Target, the acyl carrier protein from Micromonospora: MSSRLVRLVADVLALPVDQVDAQTGPATTAAWVSLRHLQIVAAVEDTYGIAITPREIRAVRSVADLRELLARRGIEE

Starting nanobody, numbered sequentially rather than by an antibody scheme: EVQLVESGGGLVQPGRSLTLSCAASGFLVILSRMGWYRQAPGKQRELVAAIWVERTHYIDSVRGRFTISRDNAKNSIYLQMNSLRPEDTALYYCARGTYSGNVAGDFDYWGQGTQVTVSS

Backbone model:
């Protein structure tokens, strides 16, 4: 079963969940354009109740980076 | 401060059209789940339409007649209402919600509303 984070990213990108994995990111995924990047960040903030800084937003290059960001806040995905 | 200001309501004859507008401030509509609710006298408030990303949702009674849209430059959403019927008479509210996997999920902010009256 896909993680909540993977399902969230797939939902924003309008991709099947099985096409999203830890390496999915703006550089490897045509659908992950700048607007979708911000929408993913907003959805993560809403879902997990956290605030993501501008520096952190710019540093996210993959689902794995989002997972690490959550882990630093004590949230396991 | 989050504000939602609806406009464009009025009195129209059945079969006519209206466009409702909702200007948002304090947040970006493009990053939010947005919607329109309506409440007729003596009735419960009901969702009419919602938009998130590129997905839309409409209740059956308005599908094909109403269209929700977004103008990111004006930070606004709209409800185009065509082929209006007396049963569309209601106070129409713009609404904002947090992310949900369901475009039609619960909303957490509403404006004051704009009255639409469809009558001969």
């Amino acid at each position: 079963m896909s993680s909540r984070l993977v399902r969230l990213v797939a939902d924003v990108l309008a991709l099947p969940v099985d096409q999203v994995d830890a390496q999915t990111g703006p550089a490897t995924t045509a659908a992950w354009v700048s607007l979708r990047h911000l929408q993913i960040v907003a959805a993560v903030e809403d879902t997990y109740g956290i605030a993501i800084t501008p520096r952190e937003i710019r540093a996210v290059r993959s689902v794995a980076d989002l997972r690490e960001l959550l882990a630093r806040r004590g949230i396991e995905e | 401060e989050v504000q939602l200001v609806e406009s464009g309501g009025g009195l129209v004859q059945p079969g006519r059209s209206l466009t409702l507008s909702c200007a948002a401030s304090g947040f970006l509509v493009i990053l939010s789940r947005m919607g329109w609710y309506r409440q007729a006298p003596g009735k419960q408030r009901e969702l009419v339409a919602a938009i998130w990303v590129e997905r839309t949702h409409y209740i059956d009674s308005v599908r094909g007649r109403f269209t929700i849209s977004r103008d990111n430059a004006k930070n606004s959403i709209y409800l185009q209402m065509n082929s209006l019927r007396p049963e569309d008479t209601a106070l129409y509210y713009c609404a904002r919600g947090t992310y949900s996997g369901n475009v039609a999920g619960d909303f957490d902010y509403w404006g004051q509303g704009t009255q639409v009256t469809v009558s001969s």

Every structure and every effect on binding reported here came from computation, and none was measured in an experiment.

## Mutant 1: Glu54Tyr

Our calculations indicated that Glu54Tyr, in the binder's CDR2, disfavored complex formation. The glutamate had formed a salt bridge with target Arg36. Tyrosine lay against target Ala14 and Arg36 and hydrogen-bonded to the arginine, while binder Arg55 lost its hydrogen bond to the backbone of target Asp11. The added contact apparently did not repay these losses, and the starting design remained the baseline.

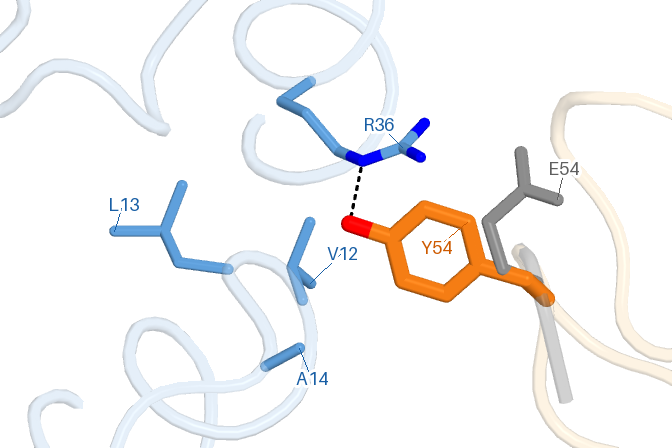
Glu54Tyr, with the old side chain in gray, the new one in orange, and target Val12, Leu13, Ala14 and Arg36 in blue. Only one of the repeated predictions is pictured each time, with dashes for its possible hydrogen bonds; a bond that most other predictions lack is treated as absent in the text.

## Mutant 2: Arg55Lys

In the Arg55Lys mutant, predicted recognition of the target was essentially unchanged. At this CDR2 position, lysine kept the salt bridge to target Asp11 but not the hydrogen bond to its backbone. Binder Trp52 gained contact with target Asp11, and binder Val53 with target Gln39, whereas binder Tyr99 lost contact with target Leu8 and Ala43 and its backbone hydrogen bond to target Asp46. Either positive side chain seemed adequate opposite the aspartate. The edit was not adopted.

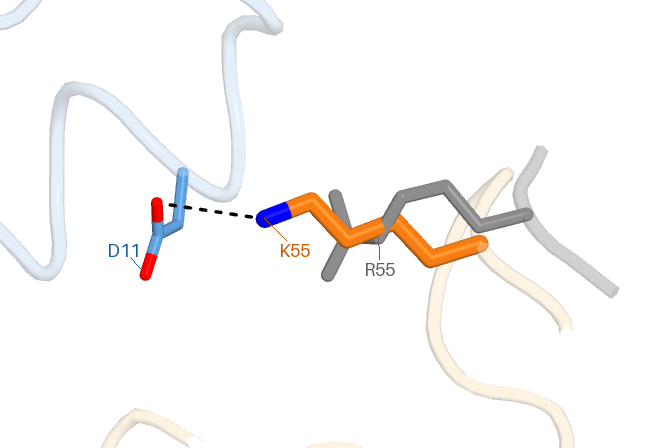
Arg55Lys beside target Asp11.

## Mutant 3: Gly105Ala

With Gly105Ala applied, binding was predicted to be enhanced. Neither residue at this CDR3 position made lasting contact with the target, although binder Trp52 now rested against target Gln39. Alanine restricts the backbone more than glycine and may have steadied the loop, which would be an indirect benefit. This mutant became the baseline.

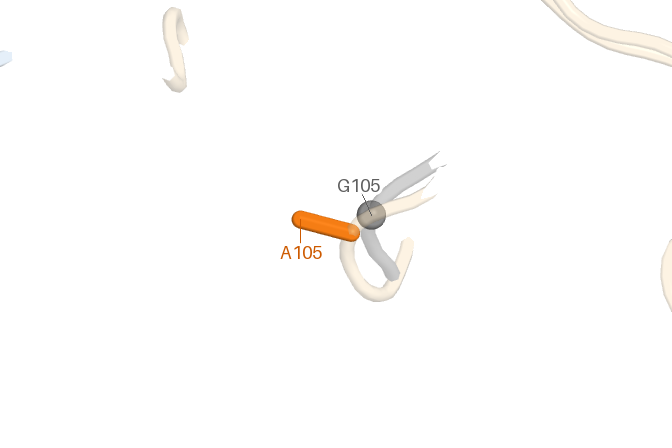
Gly105Ala, with no target residue near enough to be drawn.

## Mutant 4: Tyr99Thr

With Tyr99Thr in place, modelled binding was far weaker than for the baseline. The CDR3 tyrosine had lain against target Leu8, Asp11, Ala43 and Asp46, with a hydrogen bond to Asp11 and a backbone hydrogen bond to Asp46. The mutant could not be placed reliably on the target. Threonine also has a hydroxyl, but it was probably too short to span these helical residues as the aromatic side chain had. Tyrosine was retained.

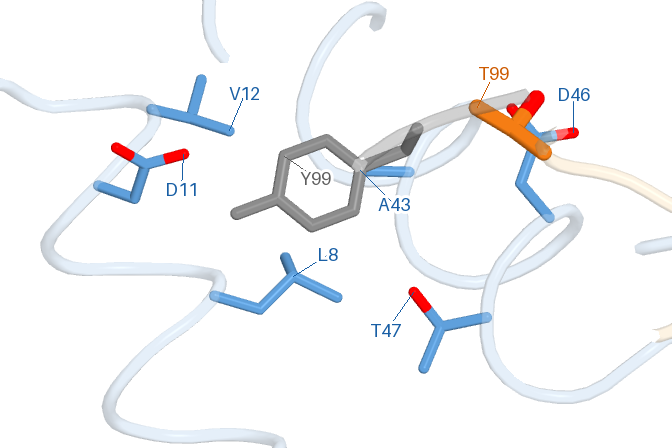
Tyr99Thr laid onto the baseline pose, among target Leu8, Asp11, Ala43 and Asp46.

## Mutant 5: Leu31His

Our calculations indicated that Leu31His, in CDR1, strongly disfavored complex formation. Leucine had nestled against target Leu38 and Gln39, and no trustworthy arrangement of the complex emerged with histidine. A flat, polar ring was probably a poor substitute for an aliphatic side chain next to the target's leucine. The baseline was unchanged.

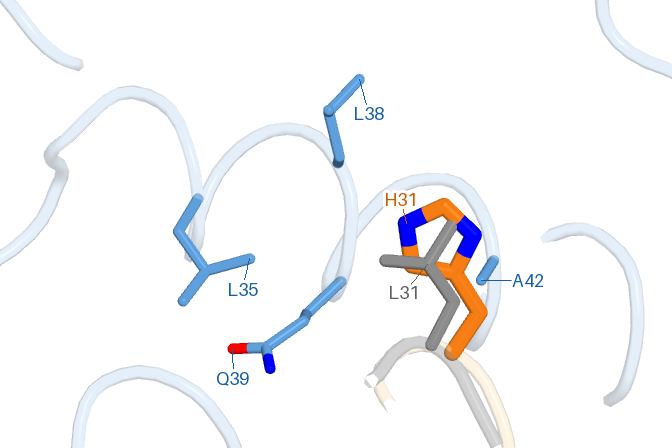
Leu31His superimposed on the baseline pose, with target Leu35, Leu38, Gln39 and Ala42.

## Mutant 6: Val53Ala

In the Val53Ala mutant, computed recognition of the target was much poorer. The CDR2 valine had only grazed target Val12, Arg36 and Gln39, yet with alanine the binder's placement became uncertain. Alanine offers little bulk and no polar group, so it may have had no way to engage this patch, but such light contacts did not explain the size of the loss. The edit was dropped.

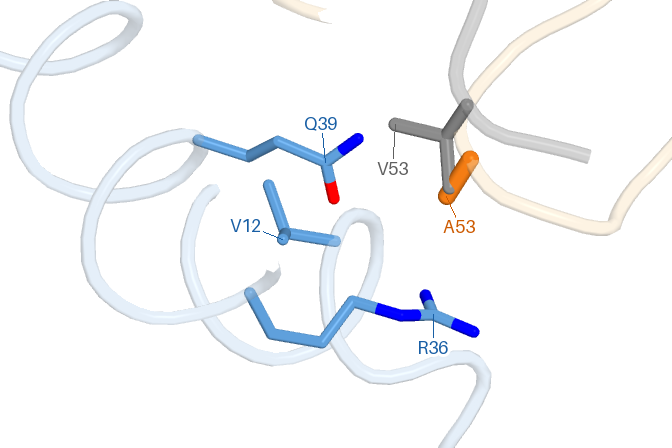
Val53Ala near target Val12, Arg36 and Gln39.

## Mutant 7: Gly101Pro

With Gly101Pro applied, binding was expected to improve. Glycine and proline alike only brushed target Asp11, so direct contacts did not account for the gain. Proline's ring constrains the backbone and may have held CDR3 in a shape suited to presenting binder Tyr99. The edit joined Gly105Ala in the baseline.

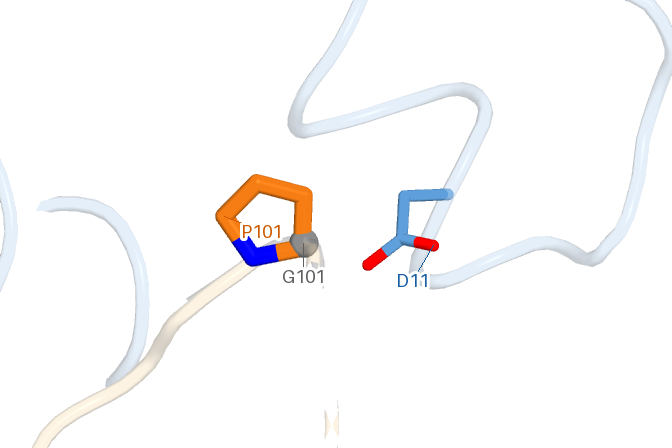
Gly101Pro next to target Asp11.

## Mutant 8: Ile30Phe, Arg55Ser, Ala105Gly

With Ile30Phe, Arg55Ser and Ala105Gly in place, predicted binding was weaker than for the baseline. In CDR1, Phe30 preserved isoleucine's contact with target Leu35 and its backbone hydrogen bond to target Gln39, and binder Leu31 newly reached target Ala42. Serine at binder position 55 gave up the salt bridge to target Asp11, while position 105 stayed clear of the target. Losing the charge and undoing the helpful alanine were both plausible causes, but the edits could not be separated. None was kept.

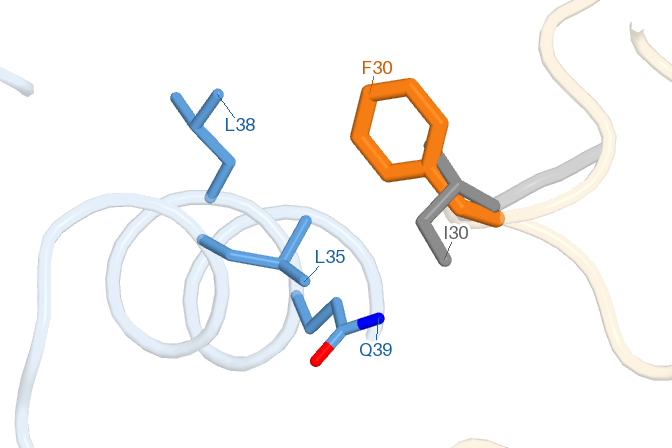
Ile30Phe with target Leu35, Leu38 and Gln39.

## Mutant 9: Leu28Ile, Ile30Leu, Arg55Asn

Our calculations indicated that Leu28Ile, Ile30Leu and Arg55Asn together greatly disfavored complex formation. In CDR1, position 28 had no stable contact before or after, and Leu30 maintained the interactions with target Leu35 and Gln39. The visible change was at binder Asn55, where a hydrogen bond replaced the salt bridge to target Asp11. This again suggested a need for positive charge, although the CDR1 edits may have contributed. The baseline stood.

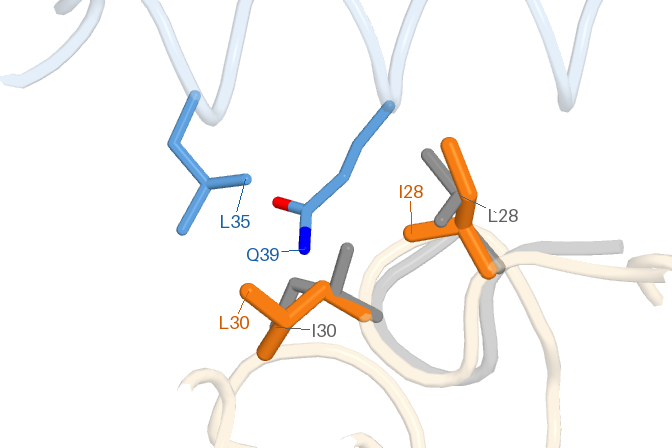
Ile30Leu and Leu28Ile, shown with target Leu35 and Gln39.

## Mutant 10: Val53Ser, Arg55Lys, Thr56Ile

In the mutant combining Val53Ser, Arg55Lys and Thr56Ile, all in CDR2, predicted recognition of the target was better. Binder Val53 had leaned on target Arg36 in the baseline, and serine hydrogen-bonded to it instead. Binder Lys55 preserved the salt bridge to target Asp11, and neither residue at position 56 engaged the target consistently.

A hydroxyl is a natural partner for arginine's guanidinium group, and Arg55Lys alone had been neutral in the starting design. Serine was therefore a plausible contributor, but neither it nor Thr56Ile was tested alone. All three edits entered the baseline.

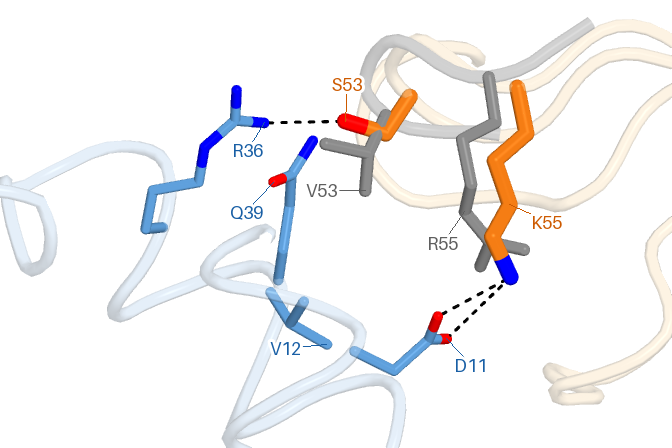
Val53Ser and Arg55Lys with target Asp11, Val12, Arg36 and Gln39.

## Mutant 11: Lys55Arg, Thr98Asn, Pro101Arg

With Lys55Arg, Thr98Asn and Pro101Arg applied, binding was predicted to be sharply reduced. Binder Lys55 had paired with target Asp11, while in CDR3 Thr98 had sat against target Asp46 and Pro101 had skimmed target Asp11. The mutant gave no dependable pose for comparison. Since arginine had served at position 55 before, the CDR3 edits were the likelier causes, perhaps through a change in loop shape. All three edits were discarded.

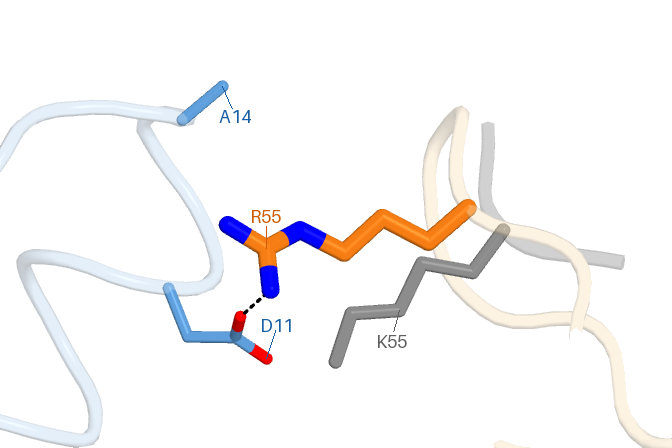
Lys55Arg near target Asp11 and Ala14.

## Mutant 12: Ser53Leu, Glu54Val, Tyr99Arg

With Ser53Leu, Glu54Val and Tyr99Arg in place, computed binding was far weaker than for the baseline. Binder Ser53 and Glu54 had held target Arg36 by a hydrogen bond and a salt bridge, which aliphatic side chains cannot form. The tyrosine linking target Asp11, Ala43 and Asp46 was also gone. The complex could not be modelled with confidence, and any of these changes might have been responsible. The baseline was retained.

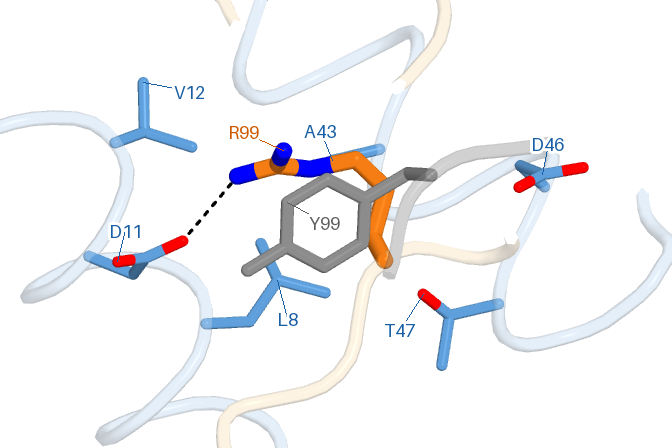
Tyr99Arg among target Leu8, Asp11, Ala43 and Asp46.

## Mutant 13: Pro101Gly

Our calculations indicated that the reversion Pro101Gly disfavored complex formation. Both residues again made only glancing contact with target Asp11. Proline's advantage thus persisted after the changes to CDR2, consistent with an effect on the CDR3 backbone. Proline stayed in the baseline.

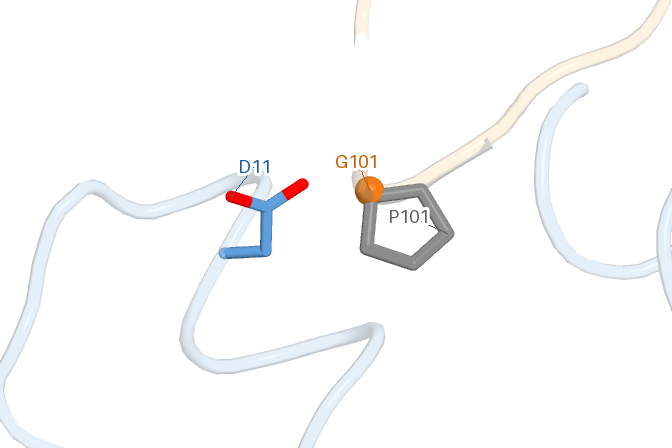
Pro101Gly beside target Asp11.

## Mutant 14: Tyr99Ala

In the Tyr99Ala mutant, modelled recognition of the target was far poorer. Tyrosine had hydrogen-bonded to target Asp11 and covered target Ala43 and Asp46, with a backbone hydrogen bond to the latter. Alanine could in principle keep a backbone bond, yet no reliable binding geometry was found. As with threonine, this suggested that the large side chain itself anchored CDR3. The edit was not carried forward.

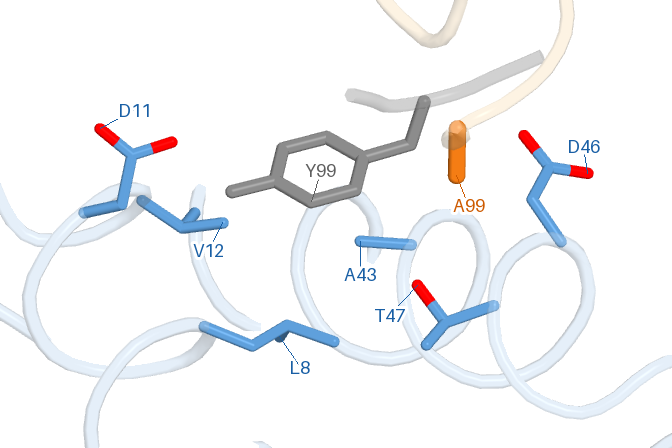
Tyr99Ala laid onto the baseline pose, with target Asp11, Val12, Ala43 and Asp46.

## Mutant 15: Lys55Tyr

With Lys55Tyr applied, binding was expected to fall steeply. Lysine had formed the salt bridge to target Asp11, and with tyrosine the binder's position was left unresolved. A bulky neutral ring cannot complement a carboxylate's charge. This single edit supported what the serine and asparagine combinations had only suggested, that binder position 55 needed a cation. Lysine was kept.

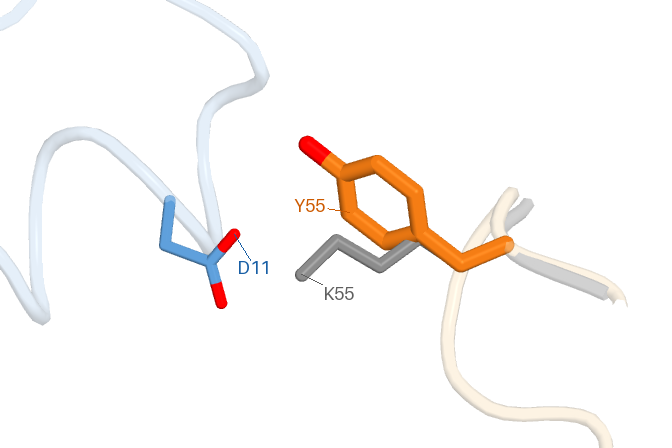
Lys55Tyr superimposed on the baseline pose, beside target Asp11.

## Mutant 16: Ile30Val

With Ile30Val in place, predicted binding was about the same as for the baseline. Valine still met target Leu35, and the backbone hydrogen bond to target Gln39 survived. Both residues are hydrophobic and beta-branched, and isoleucine's extra carbon appeared to add little. The baseline kept isoleucine.

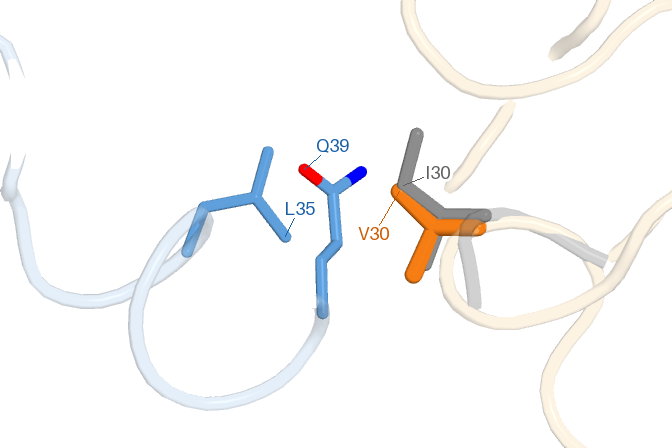
Ile30Val with target Leu35 and Gln39.

## Mutant 17: Tyr99Arg

Our calculations indicated that Tyr99Arg on its own strongly disfavored complex formation. A positive charge might have seemed suited to tyrosine's acidic partners, target Asp11 and Asp46, but no convincing pose resulted. The site also included the nonpolar target Ala43, and a flexible, charged chain probably could not cover it while reproducing the tyrosine's hydrogen bonding. The edit was set aside.

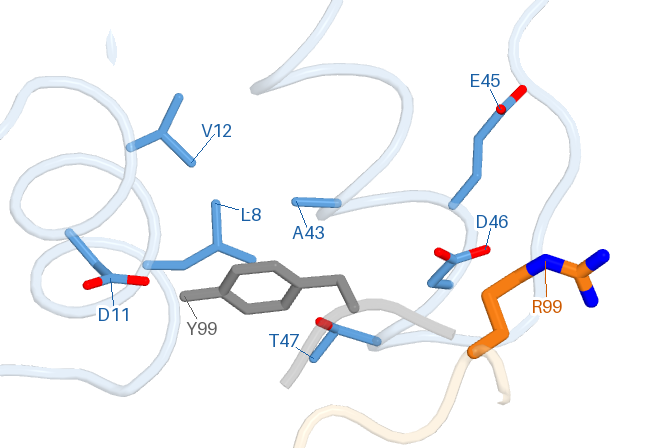
Tyr99Arg laid onto the baseline pose, with target Leu8, Asp11, Ala43, Glu45 and Asp46.

## Mutant 18: Ile30Trp

In the Ile30Trp mutant, predicted recognition of the target was poorer. Tryptophan kept the contact with target Leu35 and the backbone hydrogen bond to target Gln39, and it extended to target Leu38. However, binder Ser53 lost its hydrogen bond to target Arg36. The large ring may have shifted the binder enough to disturb CDR2, outweighing the local gain in contact. The edit was not adopted.

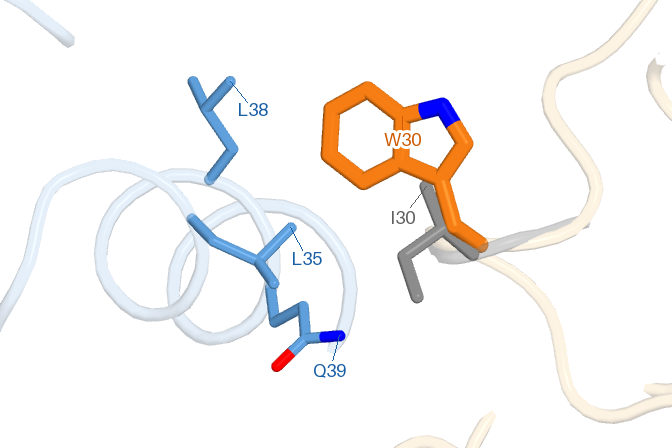
Ile30Trp beside target Leu35, Leu38 and Gln39.

## Final design

The best design overall was mutant 10, which carried Val53Ser, Arg55Lys, Thr56Ile, Gly101Pro and Gly105Ala. It was predicted to bind far better than the starting nanobody, and its interface was modelled with confidence.

Final sequence: EVQLVESGGGLVQPGRSLTLSCAASGFLVILSRMGWYRQAPGKQRELVAAIWSEKIHYIDSVRGRFTISRDNAKNSIYLQMNSLRPEDTALYYCARGTYSPNVAADFDYWGQGTQVTVSS

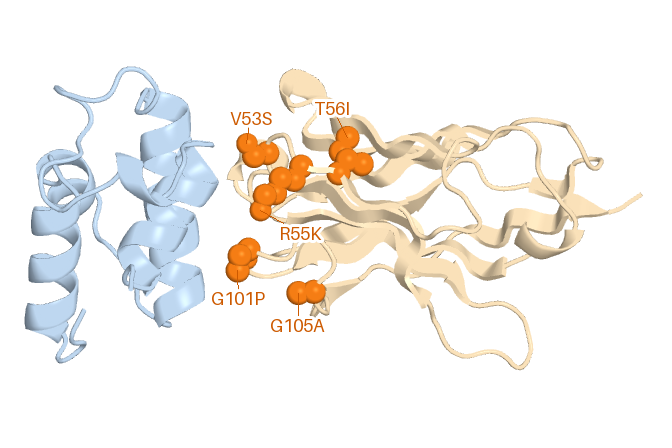
The whole final complex, with the target in pale blue, the binder in pale orange and the side chains that differ from the start as orange spheres.

## What the predictions favored

On this helical surface, the predictions favored tyrosine at binder position 99, spanning target Asp11, Ala43 and Asp46, with binder Thr98 alongside. Threonine, alanine and arginine at position 99 were each very costly. Elsewhere in CDR3, Pro101 and Ala105 were preferred to glycine despite little or no target contact, probably because they limited the loop's flexibility.

In CDR1, they favored aliphatic side chains of moderate size. Binder Leu31 suited target Leu38 and Gln39, while isoleucine or valine at binder position 30 suited target Leu35 and kept the backbone hydrogen bond to target Gln39.

In CDR2, they favored complementary charges, with glutamate at position 54 for target Arg36 and lysine or arginine at position 55 for target Asp11. The best design also placed its Trp52 against target Gln39 and hydrogen-bonded its Ser53 to target Arg36, although neither contribution was isolated.

The predictions argued against replacing binder Tyr99, removing the charge at position 54 or 55, returning glycine to position 101 or 105, and introducing tryptophan at 30, histidine at 31 or alanine at 53. Larger side chains that touched more of the target were disfavored when an existing salt bridge or hydrogen bond was lost in exchange.